Nanobody mutations at the interface with CutA

The starting design was a nanobody modelled against the divalent-cation tolerance protein CutA from Actinomycetes, which it contacted through its CDR2 and CDR3 loops. All structures and binding effects described here were computed, not measured.

Target sequence: MSDQLCTVTITAESAEWLAGFIRGLVSNRLAACGNVIPAVRSIYAWDGEVQDDPEALALIHTRAEHVAAIVARADAEHPYDTPQVLAMPITESHPGYRQWVIDQTEPLSDAATR

Starting nanobody, numbered sequentially along the chain: QVQLVESGGGSVQAGGSLRLSCAASGSTSSIKVMAWFRQAPGKGREGVAVIGKRPYYADAVKGRFTISQDNAKNTLYLQMNSLKPEDTAMYYCAARNSRNVPGQLLKESHFAYWGQGTQVTVSS

Predicted complex (target, then binder):
Amino acid sequence: MSDQLCTVTITAESAEWLAGFIRGLVSNRLAACGNVIPAVRSIYAWDGEVQDDPEALALIHTRAEHVAAIVARADAEHPYDTPQVLAMPITESHPGYRQWVIDQTEPLSDAATR
Amino acid sequence: QVQLVESGGGSVQAGGSLRLSCAASGSTSSIKVMAWFRQAPGKGREGVAVIGKRPYYADAVKGRFTISQDNAKNTLYLQMNSLKPEDTAMYYCAARNSRNVPGQLLKESHFAYWGQGTQVTVSS
Repeated sequence: MSDQLCTVTITAESAEWLAGFIRGLVSNRLAACGNVIPAVRSIYAWDGEVQDDPEALALIHTRAEHVAAIVARADAEHPYDTPQVLAMPITESHPGYRQWVIDQTEPLSDAATR
Repeated sequence: QVQLVESGGGSVQAGGSLRLSCAASGSTSSIKVMAWFRQAPGKGREGVAVIGKRPYYADAVKGRFTISQDNAKNTLYLQMNSLKPEDTAMYYCAARNSRNVPGQLLKESHFAYWGQGTQVTVSS
């Protein structure tokens, strides 16, 4: 239960911003790592018109219990007013990689997080 | 209906400073986000600065320009320091009535209300 893993997706205009955000998460042991895809196209509707914007995408691997903290941090730091911050549970994984993600992140506890 | 009127433009030497103002009038309570855009001769209109949850700037002006807002006066400001010839453009105030834009804050198509612009000219 406390070892459930998630991948968190975040988009932003700047790949460099995403890299900096991930550095902060890794440094604080809120995430084990993140991948930055420097070029994606974001297709969405606005005022009845389809938009097509260049963006970057981050894939961040961490414990499910850290998702709320990552969402809160993104809400405070992300340049967008309504950023994409979505979590997807990891249902299967390479066991060594799973253990590495767990080892690189700080588990929540009442004493440690208060 | 919302009306936006810019002022404070003018001519300065490179390295100088200007402060732009944008006065909003009409149904201003519906305005959620205000921004500055600019258009150089022969170019498309580009975003400069916006106040969403917090100030955000285009890379070209970051560290030199400061956006601020006086809600009591419904006025948006742009303090422009260390001006360069490439900052020469018509500067426009823009507004939209929604904060919930999923993505880029300085995308022209997200803004519904526009002023007539104020000219800024920076000579070398």

CDR2 lay against the end of a target helix and the following loop, from Asp75 to Asp81. CDR3 reached from that loop across strands carrying target Tyr44, Trp46, Gln51 and Asp53. Each mutant was made from the best design so far, called the baseline, and compared with it. All mutations were in the nanobody.

The first mutant was Pro102→Met/Gln104→Tyr/His110→Val, in CDR3. Pro102 rested on target Trp46, Gln104 lay among target Glu13, Asp53 and Tyr80, and His110 touched target Tyr44 and Trp46. The mutant ranked worse and was dropped. It could not be placed reliably, leaving the cause unresolved.

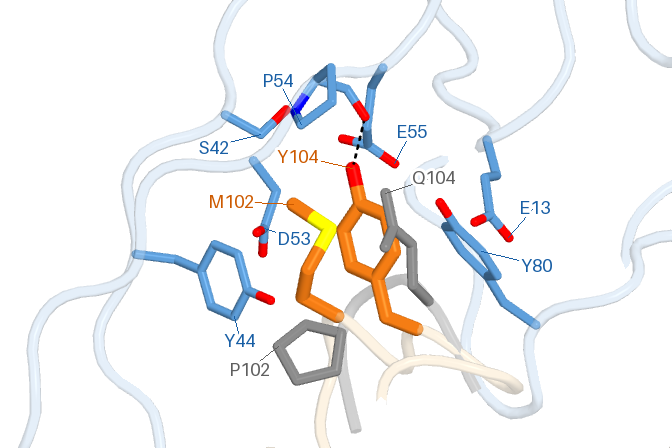
Gln104→Tyr and Pro102→Met near target Glu13, Tyr44 and Tyr80, with old side chains gray, new ones orange and target residues blue. In every panel, a dashed line is a polar contact in that particular model; the discussion ignores those that don't recur across predictions.

Gly52→Ser/Lys53→Asn/Pro102→Trp altered both loops. In CDR2, Gly52 grazed target Asp81 and Lys53 formed a salt bridge with target Asp75, while Pro102 met target Trp46. Predicted binding was reduced, and the baseline stayed. The position of the mutant was uncertain, though losing a positive charge beside two aspartates may have contributed.

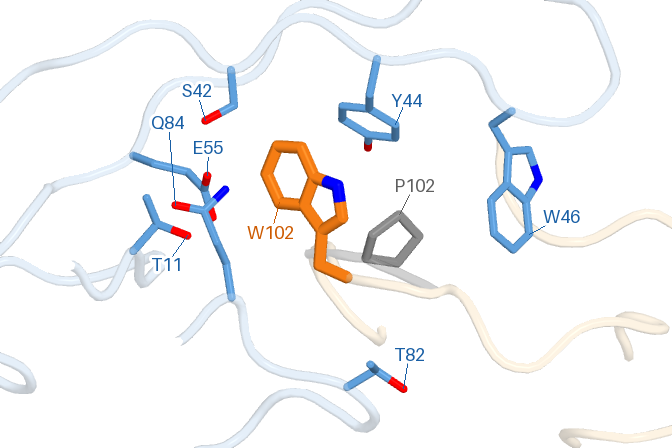
Pro102→Trp with target Tyr44, Trp46 and Thr82.

Leu105→Phe changed a CDR3 residue lying against target Tyr80 and Asp81. It was predicted to be harmful and was not kept. No dependable binding mode emerged; a rigid ring may have fitted this spot poorly.

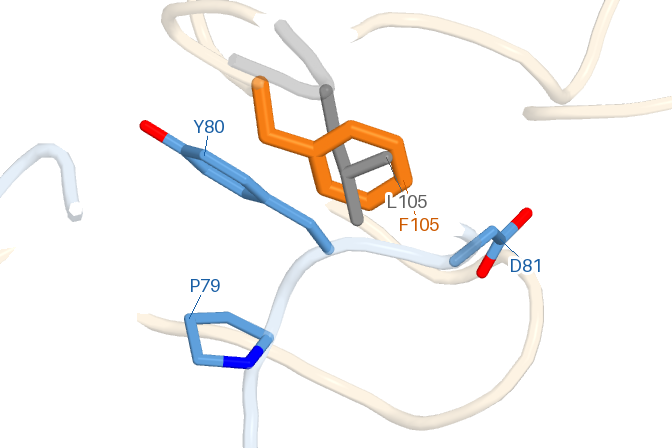
Leu105→Phe beside target Pro79, Tyr80 and Asp81.

Leu105→Met replaced the same leucine, against the same target residues. The modelled interface improved, and this mutant became the baseline. Methionine kept both contacts, although nanobody Arg54 stopped leaning on target Glu77. A flexible, unbranched chain may have followed the surface better than leucine or phenylalanine.

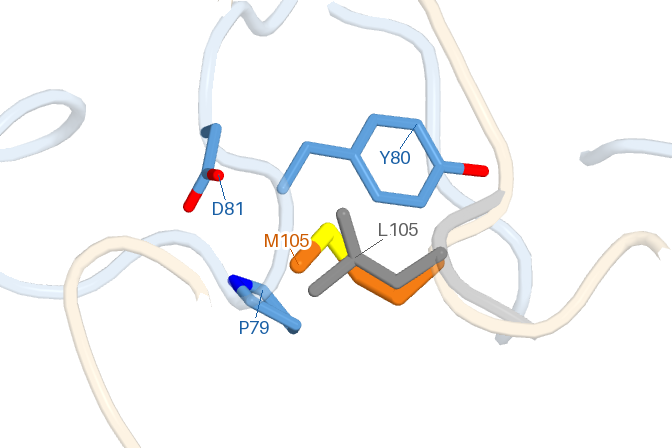
Leu105→Met beside target Pro79, Tyr80 and Asp81.

In Lys53→Arg/Asn100→Pro/Gly103→Phe, the original lysine engaged target Asp75 and Asp81. In CDR3, Asn100 now only brushed target Thr82, and Gly103 skimmed target Glu55, Tyr80 and Thr82. Predicted binding was essentially unchanged, so the baseline stood. Arginine reproduced the lysine's contacts, as suits a similar charge, and Phe103 reached target Tyr44 without a net benefit to the mutant.

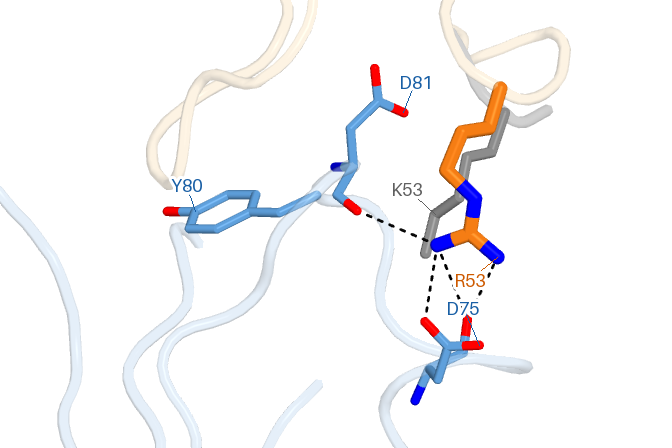
Lys53→Arg with target Asp75, Tyr80 and Asp81.

His110→Ser replaced a ring that hydrogen-bonded to target Tyr44 and lay on target Trp46. The mutant ranked far worse and was discarded. It had no reliable placement, but serine was probably too small to cover this aromatic patch.

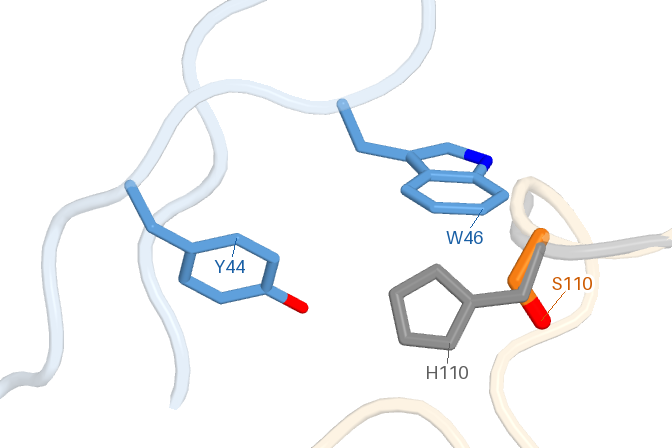
His110→Ser, laid onto the earlier design's pose, with target Tyr44 and Trp46.

Val101→Pro changed another CDR3 contact with target Trp46. It was predicted to be harmless but was not adopted. Proline kept the contact. Nanobody Arg96 and Ser98 gained contacts with target Trp46 and Asp47 respectively, perhaps offsetting losses at target Gln51 and Asp53.

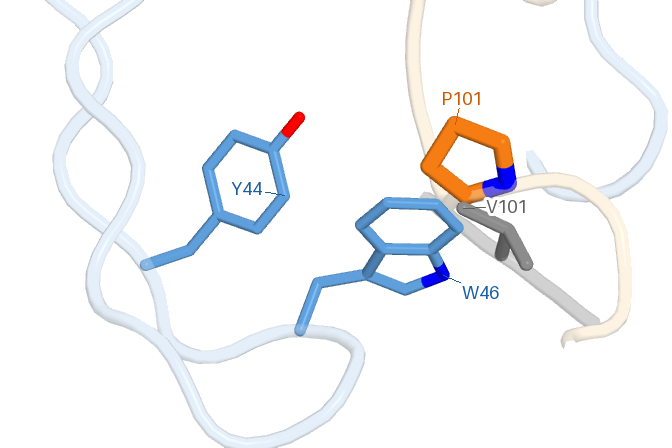
Val101→Pro with target Tyr44 and Trp46.

Next came Val33→Thr/Gly103→Tyr/Gln104→Arg. Val33, in CDR1, had no lasting target contact, and Gly103 had only slight ones. Gln104 touched target Glu13 and Asp53 and hydrogen-bonded to the backbone of target Pro54. Predicted binding was improved, and all three mutations entered the baseline. Tyr103 settled against target Tyr44, while Arg104 formed a salt bridge with target Glu13 and lay along target Tyr80. Thr33 remained out of contact. Aromatic packing and charge pairing could both have helped, but neither was tested alone.

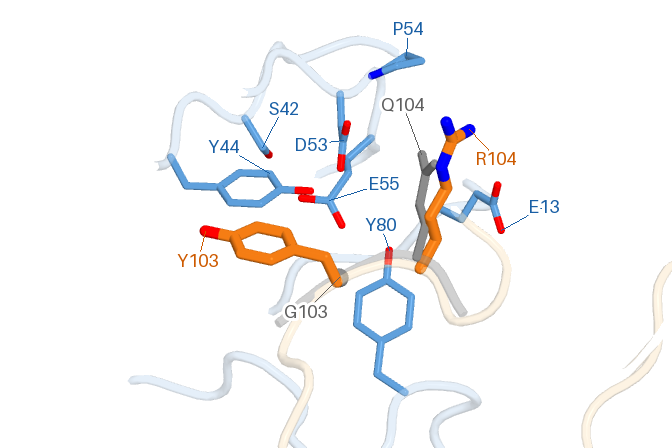
Gln104→Arg and Gly103→Tyr with target Glu13, Tyr44, Asp53 and Tyr80.

Thr28→Ile changed a CDR1 residue with no persistent target contact. It ranked about the same and was left out. Isoleucine also stayed clear of the target, which probably explains the indifference.

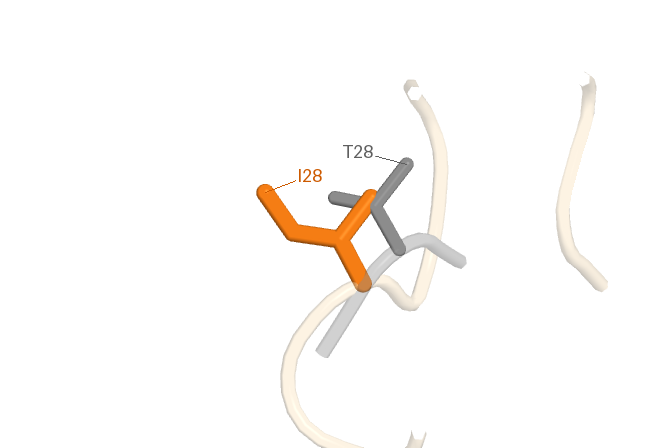
Thr28→Ile, with no target residue close enough to be drawn.

Ser98→His/Tyr103→Asn/Ser109→Phe changed CDR3 residues touching target Trp46, Tyr44 and Gln51, respectively. Predicted binding was greatly reduced, and the mutant was rejected. Its placement was unreliable, so the lost ring at 103 and the added bulk elsewhere were only possible explanations.

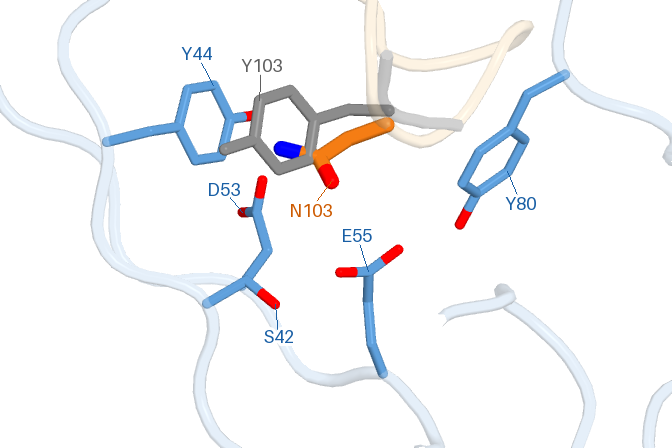
Tyr103→Asn near target Ser42, Tyr44 and Glu55.

In Val101→Phe/Pro102→Gly/Tyr103→Phe, the original residues lay against target Trp46, Thr82 and Tyr44, in that order. The modelled interface deteriorated, and the baseline was retained. Phe103 still met target Tyr44, but Phe101 left target Trp46 for Thr82, with which Gly102 made a backbone hydrogen bond. Nanobody Arg104 exchanged target Tyr80 for Asp53. Replacing proline with glycine may have loosened the loop.

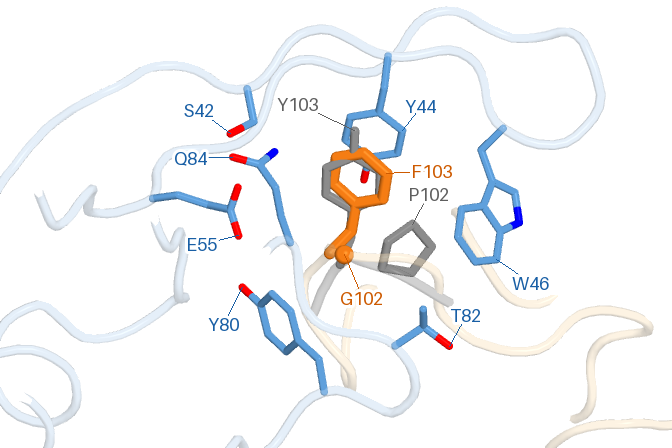
Tyr103→Phe and Pro102→Gly with target Tyr44, Trp46 and Thr82.

Asn97→Asp/Asn100→Gln/Ser109→Ile also lay within CDR3. Asn97 had no regular target contact, Asn100 grazed target Thr82, and Ser109 hydrogen-bonded to target Gln51. The combination was predicted to be helpful and became the baseline. Gln100 hydrogen-bonded to target Thr82. Ile109 lay against target Trp46 and Gln51, with its backbone hydrogen-bonded to the tryptophan, while Asp97 made no lasting contact. Nanobody Thr33 and Arg96 engaged target Asp81, although Arg104 lost its salt bridge. Longer reach at 100 and hydrophobic cover at 109 were plausible contributors, though their effects were not separated.

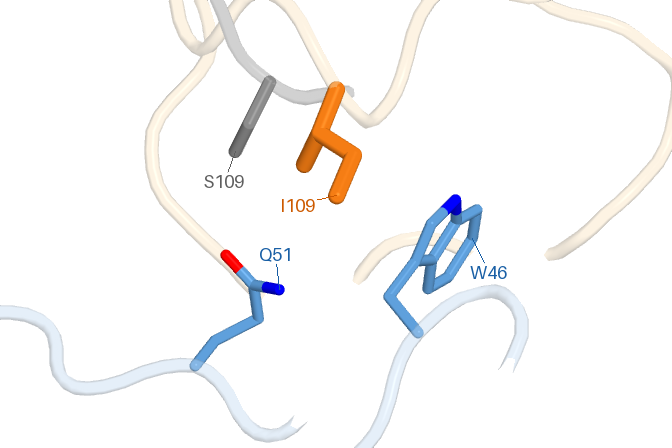
Ser109→Ile with target Trp46 and Gln51.

His110→Trp replaced the histidine that touched target Tyr44 and Trp46 and hydrogen-bonded to the former. Predicted binding was about the same, and histidine stayed. Tryptophan covered both rings without the hydrogen bond. Together with the serine result, this suggested that ring contact mattered more here than that bond.

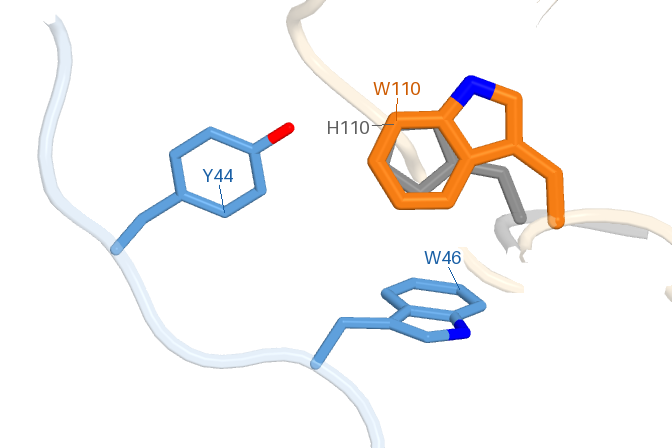
His110→Trp with target Tyr44 and Trp46.

Thr33→Asn/Arg99→Asn/Tyr103→Arg changed a hydrogen-bond partner of target Asp81, a CDR3 arginine that lay on target Trp46 and paired with Asp47, and the ring against target Tyr44. The mutant ranked much worse and was set aside. Arg103 kept the tyrosine contact, formed a salt bridge with target Glu55, and hydrogen-bonded to target Thr11, Ser42 and Gln84. Neither asparagine held the target, however, and nanobody Arg96 and Gln100 lost their bonds to target Asp81 and Thr82. These losses apparently outweighed the gains.

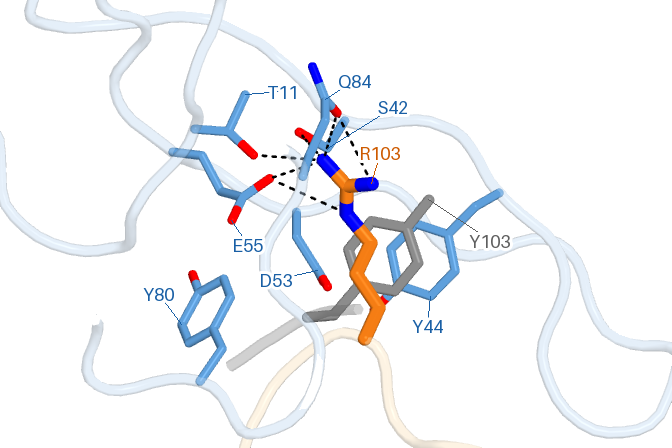
Tyr103→Arg with target Thr11, Ser42, Tyr44, Glu55 and Gln84.

In Arg99→Ser/Tyr103→Gly/Ile109→Gly, the original side chains together covered target Tyr44, Trp46, Asp47 and Gln51. It was predicted to be very harmful and was not carried forward. All three replacements made only glancing contacts. Nanobody Arg104 regained its salt bridge with target Glu13, but that probably could not compensate for uncovering the aromatic patch.

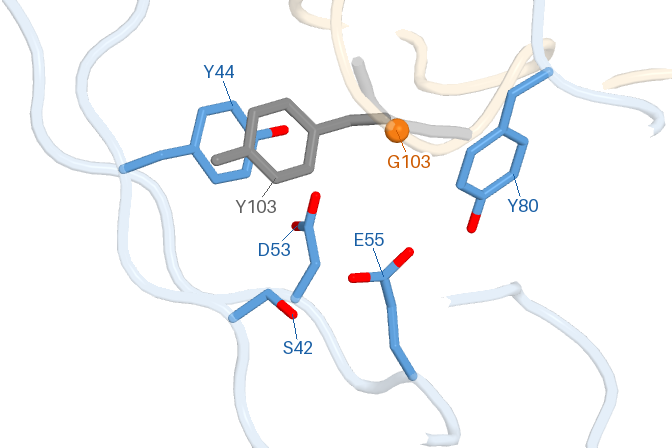
Tyr103→Gly near target Tyr44, Glu55 and Tyr80.

In Gly52→Arg/Arg54→Lys/Val101→Trp, Gly52 skimmed target Asp81, Arg54 hydrogen-bonded to the backbone of target Ala76 and His78, and Val101 touched target Trp46. The modelled interface deteriorated sharply, and the baseline held. Arg52 formed a salt bridge with target Asp81, but nanobody Lys53 lost its contacts there. Lys54 shifted to target Glu77, and Trp101 spread over target Tyr44, Ala45 and Trp46. The new arginine may have displaced a better arrangement in CDR2, though the other mutations could share the blame.

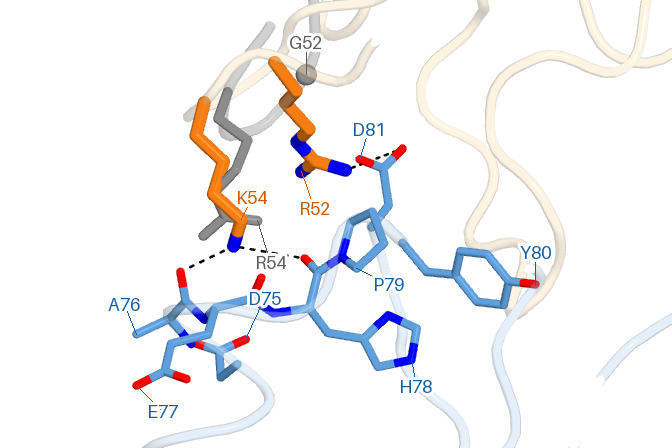
Arg54→Lys and Gly52→Arg along target residues Asp75 to Asp81.

The best design overall carried Val33→Thr/Asn97→Asp/Asn100→Gln/Gly103→Tyr/Gln104→Arg/Leu105→Met/Ser109→Ile. It ranked far better than the start, and its interface was predicted with confidence.

Final nanobody: QVQLVESGGGSVQAGGSLRLSCAASGSTSSIKTMAWFRQAPGKGREGVAVIGKRPYYADAVKGRFTISQDNAKNTLYLQMNSLKPEDTAMYYCAARDSRQVPYRMLKEIHFAYWGQGTQVTVSS

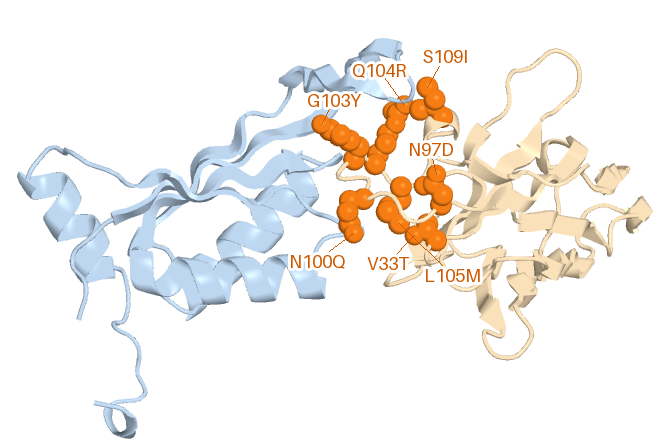
The final complex, with the target pale blue, the nanobody pale orange and side chains that differ from the start as orange spheres.

The predictions favored a nanobody that covered target Tyr44 and Trp46, with a ring at 110, tyrosine at 103, isoleucine at 109 and a compact residue at 101. Against target Tyr80 and Asp81 they favored flexible methionine at 105. The best model met the target's acidic residues with positive charges: Lys53 at Asp75, Arg96 at Asp81, Arg99 at Asp47 and Lys107 at Asp53, with Arg104 beside Glu13. Nanobody Arg54, Thr33 and Gln100 added hydrogen bonds along the target segment from Ala76 to Thr82. The clearest substitutions to avoid were serine at 110 and phenylalanine at 105. Less certainly, since they were changed only alongside others, the predictions argued against replacing Gly52, Arg99 or Pro102, removing the charge at 53, or placing a bulky ring at 101.